# Designing an antibody Fv against a glutaredoxin family protein

The target is a glutaredoxin family protein from Gammaproteobacteria: MTREREPSMTTRLIVYERLGCHLCEDMVATLAEWREELDIAIERVDVDRSKELAQRYGLRVPVLVCGDREICHFFLDLEALREVLNESESRKR

The starting Fv, numbered sequentially along each chain: VH: EVQLVESGGGLVQPGGSLRLSCAASGFTSDNYEDHWVRQAPGKGLEWVASIFSVDGTSYYADSVKGRFTISADTSKNTAYLQMNSLRAEDTAVYYCARQELDSGIRGLGYWGQGTLVTVSS VL: DIQMTQSPSSLSASVGDRVTITCRASQSISKFLAWYQQKPGKAPKLLIYSASSLQSGVPSRFSGSRSGTDFTLTISSLQPEDFATYYCQQRLGIRPVTFGQGTKVEIK

All structures and binding outcomes here are computed predictions, and none comes from an experiment.

Design 1. Predicted binding worsens with light-chain R95→Y. In CDR-L3, the arginine forms a salt bridge with target D77, whereas the uncharged tyrosine only grazes target F75. In CDR-L1, a new hydrogen bond from S30 to target E33 accompanies the loss of one from S28 to target W34. Giving up the charge pair is the likely cost, and the starting design stays.

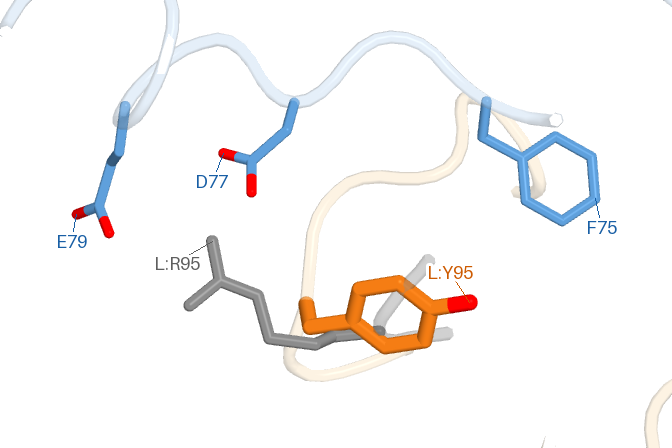
Light-chain R95→Y near target F75, D77 and E79, with the old side chain in gray, the new one in orange and target residues in blue. These views use one predicted model apiece and draw its polar contacts as dashes; the description keeps to bonds found in a majority of the models.

Design 2. With heavy-chain F52→L, the binder is predicted to hold the target less tightly. This CDR-H2 position meets target F74 and F75 with either side chain, but heavy-chain V54 loses target L59 and heavy-chain R106 loses F75. Leucine is hydrophobic too, yet a broad, flat ring may seat better against the target's phenylalanines and so keep neighboring contacts in place. F52 stays.

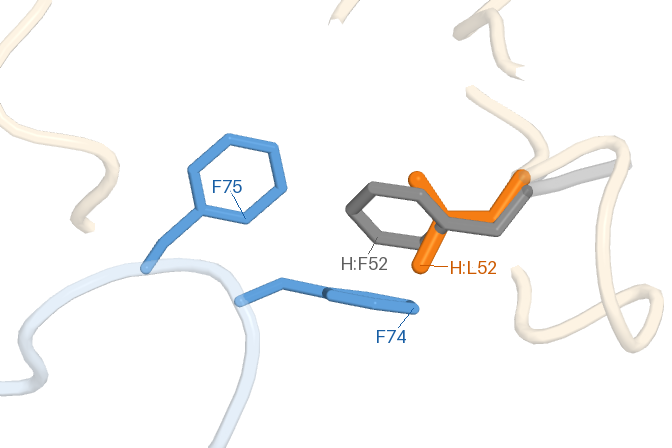
Heavy-chain F52→L beside target F74 and F75.

Design 3. The heavy-chain R106→V variant is a far worse predicted binder than the best design so far. From CDR-H3, the arginine pairs with D26 on a target helix and also lies against target F75. With valine, no reliable bound arrangement emerges. A short, neutral side chain presumably lacks both the reach and the charge for this double role, so R106 is kept.

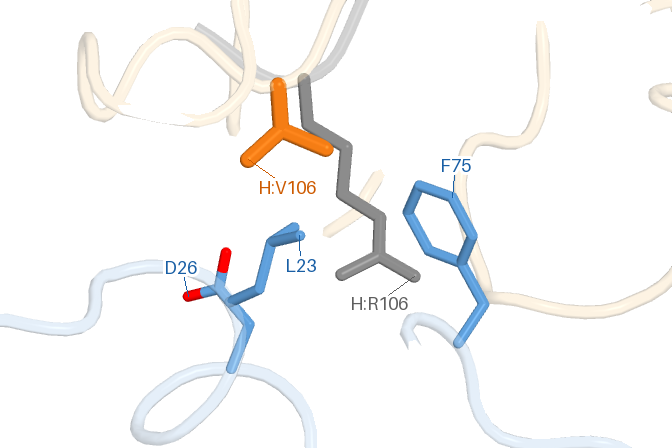
Heavy-chain R106→V with target L23, D26 and F75.

Design 4. Computed binding improves with light-chain G93→Q and V97→L together. Both lie in CDR-L3. The glycine only brushes target F75 and L76, while glutamine extends to rest against target L78. Position 97 makes no lasting contact with the target before or after. The added contact is a plausible source of the gain, though this design cannot separate the two changes. Both are carried forward in what is now the best design so far.

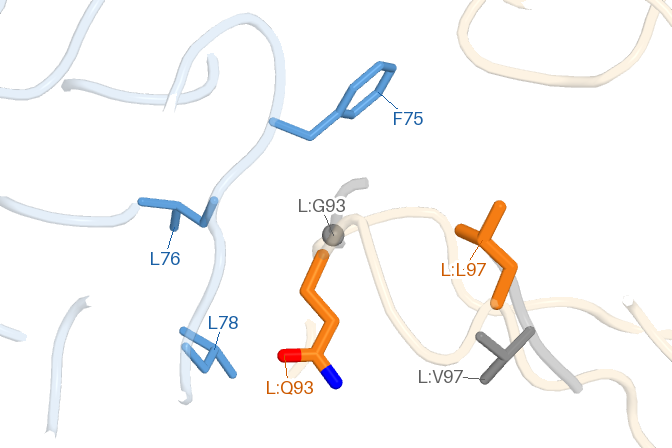
Light-chain G93→Q and V97→L, shown with target F75, L76 and L78.

Design 5. With light-chain I94→Y, the modelled binder grips the target much less tightly. This CDR-L3 isoleucine nestles against target F75 and D77, and its backbone hydrogen-bonds to the backbone of target L76. Tyrosine keeps only the F75 contact, and light-chain Q93 loses target L78 as well. A backbone bond needs close, precise placement, which the bulkier ring probably disturbs. I94 remains.

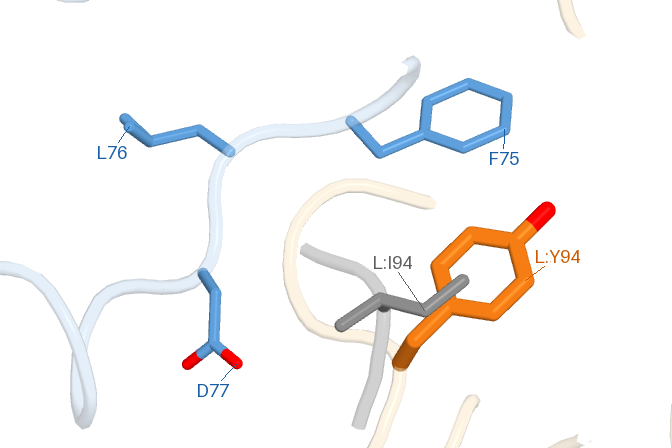
Light-chain I94→Y next to target F75, L76 and D77.

Design 6. The variant combining heavy-chain F52→L and light-chain Q27→E is predicted to be a worse binder than the best design so far. F52 at this stage spans target H73, F74 and F75; leucine reaches only F74, and heavy-chain R106 again loses F75. In CDR-L1, the glutamate turns a hydrogen bond with target R82 into a salt bridge. Design 2 makes the leucine the likelier culprit, but the glutamate's own effect is unknown. Neither change is kept.

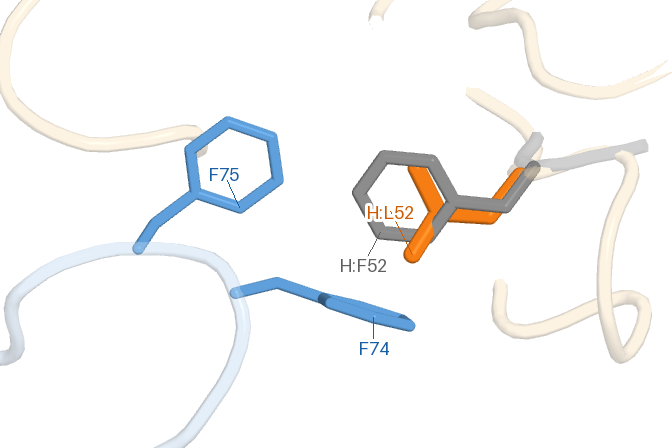
Heavy-chain F52→L at target F74 and F75, with the old binder laid onto the new pose.

Design 7. Predicted binding worsens sharply with heavy-chain L101→G. This CDR-H3 leucine sits against a hydrophobic cluster formed by target L23, F74 and F75, and the glycine variant cannot be placed on the target with confidence. Removing the side chain probably leaves a gap there and may also loosen the loop. L101 is retained.

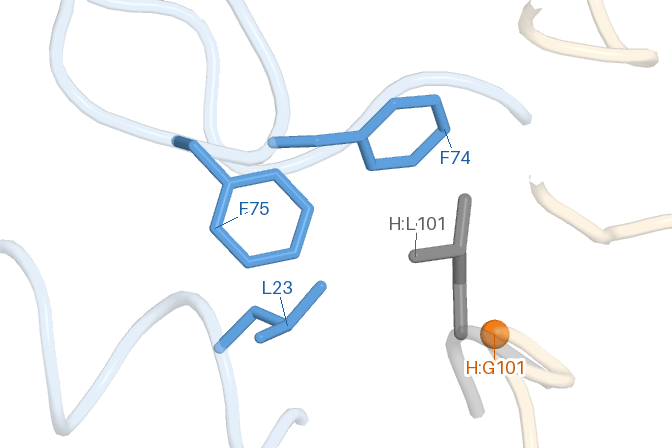
Heavy-chain L101→G with target L23, F74 and F75, the variant laid onto the earlier design's pose.

Design 8. With heavy-chain E33→G, the binder is expected to bind more tightly. The CDR-H1 glutamate makes only glancing contact with target F75, and glycine has no persistent contact. Light-chain Q27 also loses its hydrogen bond to target R82, so the contacts do not explain the gain. One possibility is that the change avoids burying a charge beside a hydrophobic ring. G33 joins the best design so far.

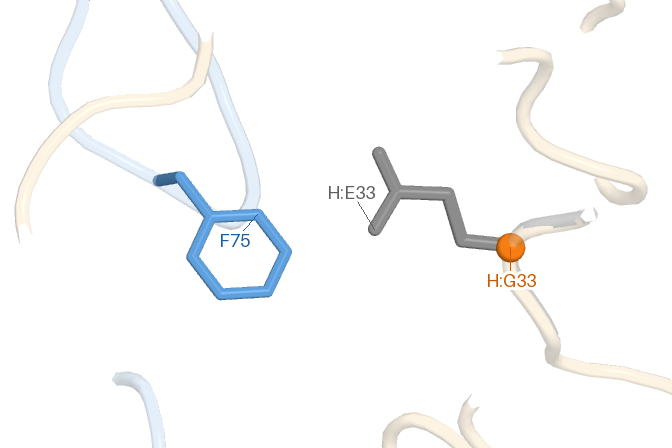
Heavy-chain E33→G near target F75.

Design 9. The variant with heavy-chain F52→H and light-chain Q93→L is a worse predicted binder than the best design so far. Histidine, smaller and more polar than phenylalanine, keeps target F74 but gives up H73 and F75. Leucine at 93 touches target L76 as well as L78, while light-chain R95 no longer lies against target E79. The reduced coverage at 52 may outweigh the added hydrophobic contact, though neither change is tested alone. Both are dropped.

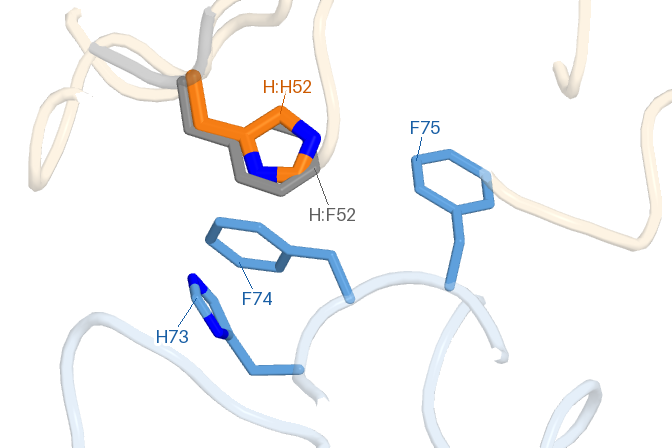
Heavy-chain F52→H beside target H73, F74 and F75.

Design 10. Modelled binding worsens greatly with heavy-chain F52→N and D55→M. In the best design so far, CDR-H2 residue D55 lies against target R60, forms a salt bridge with it and hydrogen-bonds to target H73. Methionine cannot supply that charge, and asparagine lacks the ring that covers target H73, F74 and F75. No dependable complex is predicted, and either change or both could be responsible. Neither is adopted.

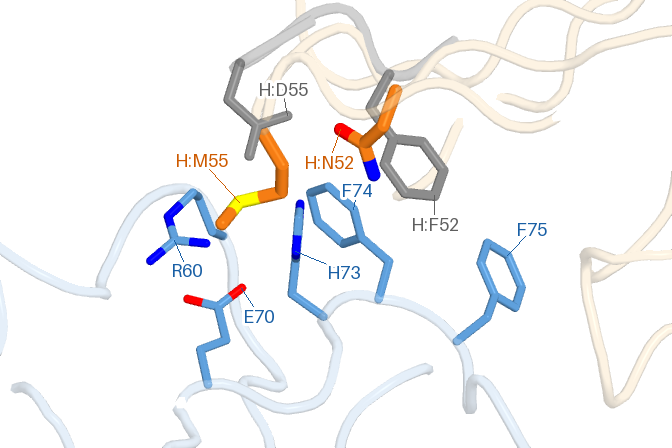
Heavy-chain D55→M and F52→N with target R60, E70, H73, F74 and F75, the variant laid onto the earlier design's pose.

Design 11. With heavy-chain N31→I, the binder is predicted to bind far less tightly. The CDR-H1 asparagine rests against target F74, and with isoleucine the placement of the Fv becomes uncertain. A hydrophobic residue might seem a natural partner for that ring, so the contact alone does not account for the result. Isoleucine's branching close to the backbone may fit this loop poorly. N31 stays.

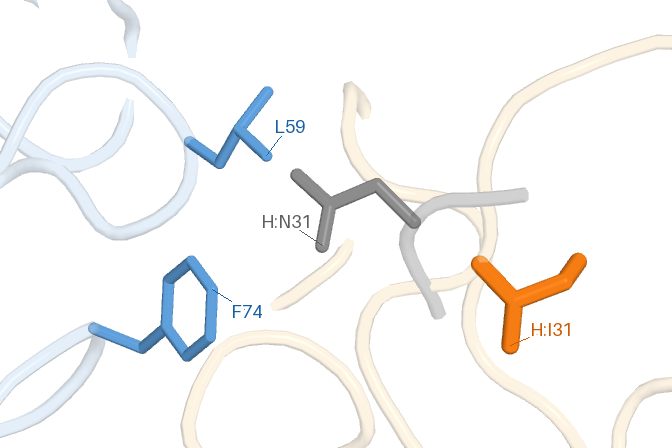
Heavy-chain N31→I near target L59 and F74, the variant laid onto the earlier design's pose.

Design 12. The variant carrying heavy-chain F52→Y and light-chain R91→I is computed to be a worse binder than the best design so far. Tyrosine holds target F74 and F75 but not H73, and CDR-L3 position 91 only skims F75 either way. Light-chain S28 and S30 gain contacts with target W34 and T30, respectively. However, heavy-chain N31 loses target F74, heavy-chain D55 no longer nestles against target R60, and light-chain I94 loses its backbone hydrogen bond. This suggests an unhelpful shift of the Fv that cannot be assigned to one change, and both are set aside.

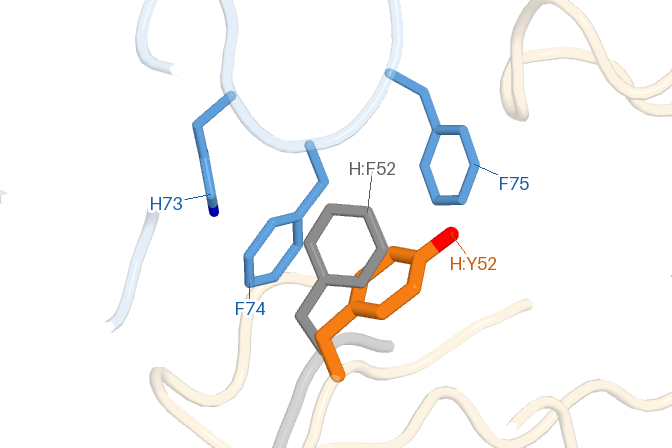
Heavy-chain F52→Y with target H73, F74 and F75.

Design 13. Predicted binding worsens steeply with light-chain Q93→G, which restores the starting residue. The contact with target L78 gives way to faint ones with F75 and L76. The heavy chain also loses the contacts of N31 with target F74 and F52 with target H73, along with the salt bridge from D55 to target R60. Because light-chain L97 is still present, this isolates the value of Q93, which may steady the whole binding arrangement. Q93 is kept.

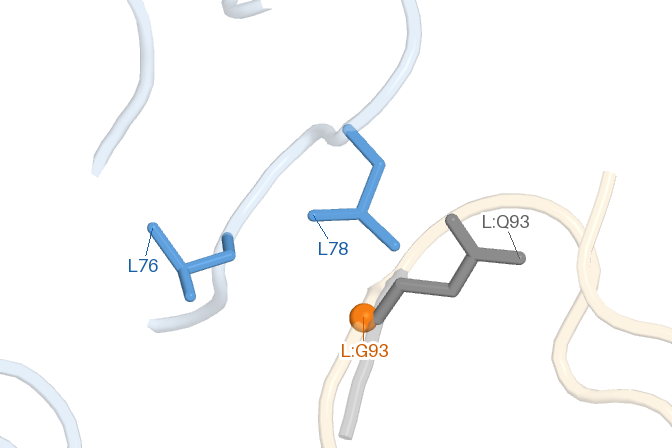
Light-chain Q93→G near target L76 and L78.

Design 14. With light-chain R95→P, the binder is expected to hold the target much less tightly. The arginine by now forms salt bridges with target D77 and E79 and lies along E79, whereas the proline variant has no trustworthy bound position. As with tyrosine in design 1, the positive charge is gone, and proline may additionally distort the backbone next to I94. R95 remains.

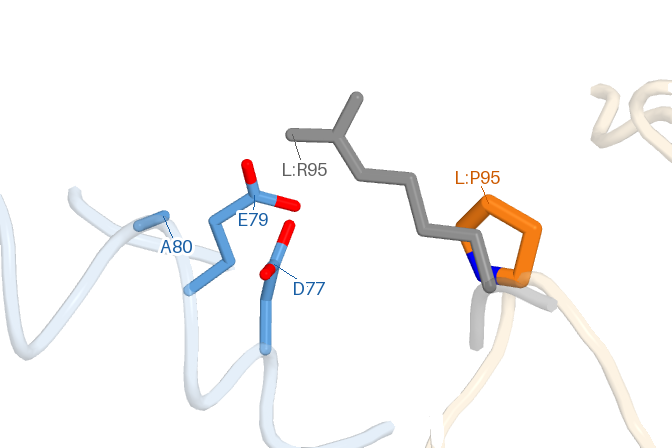
Light-chain R95→P with target D77, E79 and A80.

Design 15. The variant with light-chain S30→A and F32→W is a worse predicted binder than the best design so far. In CDR-L1, position 30 scarcely meets target T30 and E33 before or after, while tryptophan keeps the contact with target D26 and adds a hydrogen bond to T30. Light-chain S28 also gains target W34, and light-chain L92 gains target L78. Yet the heavy chain loses the same contacts as in design 13, suggesting that these gains come at its expense. The two changes are not separated, and neither is kept.

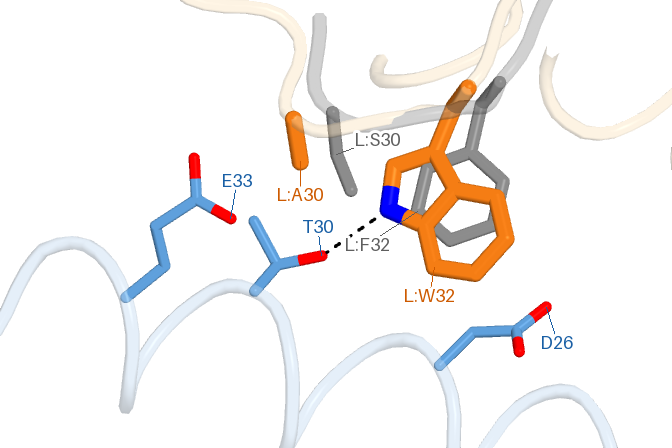
Light-chain F32→W and S30→A beside target D26, T30 and E33.

The best design overall is design 8, which carries heavy-chain E33→G and light-chain G93→Q and V97→L. It is predicted to bind far better than the start, with a confidently modelled interface. Its sequence is: VH: EVQLVESGGGLVQPGGSLRLSCAASGFTSDNYGDHWVRQAPGKGLEWVASIFSVDGTSYYADSVKGRFTISADTSKNTAYLQMNSLRAEDTAVYYCARQELDSGIRGLGYWGQGTLVTVSS VL: DIQMTQSPSSLSASVGDRVTITCRASQSISKFLAWYQQKPGKAPKLLIYSASSLQSGVPSRFSGSRSGTDFTLTISSLQPEDFATYYCQQRLQIRPLTFGQGTKVEIK

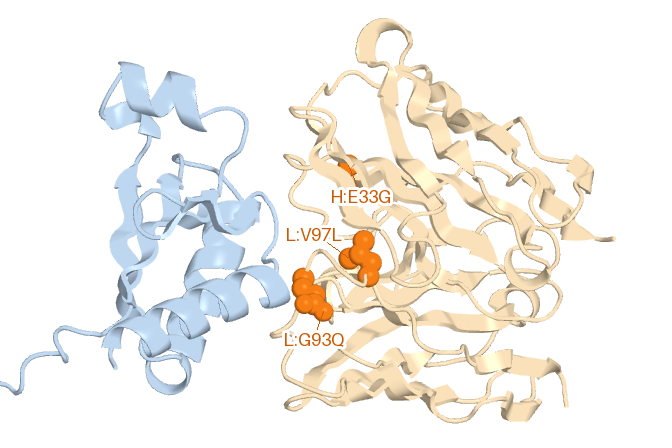
The whole final complex, with the target in pale blue, the binder in pale orange and side chains that differ from the start as orange spheres.

The predictions favor a binder built around the target's F74–F75 loop. On the heavy chain, that means phenylalanine at 52, a hydrophobic side chain such as leucine at 101, asparagine over isoleucine at 31, and glycine over glutamate at 33. On the light chain, they favor isoleucine at 94, with its backbone bonded to target L76, and glutamine over glycine at 93, reaching target L78.

Around this core, they favor complementary charges: heavy-chain R106 for target D26, and light-chain R95 for target D77 and E79. Heavy-chain D55 facing target R60 fits the same pattern, although it is never changed alone. Light-chain F32 and L92 cover the target's helical surface at D26, T30 and W34.

The predictions argue against removing those arginines, shrinking heavy-chain 52 or 101, and putting a bulky ring at light-chain 94. They also disfavor trading contacts at target F74, H73 and R60 for extra ones near T30 and W34.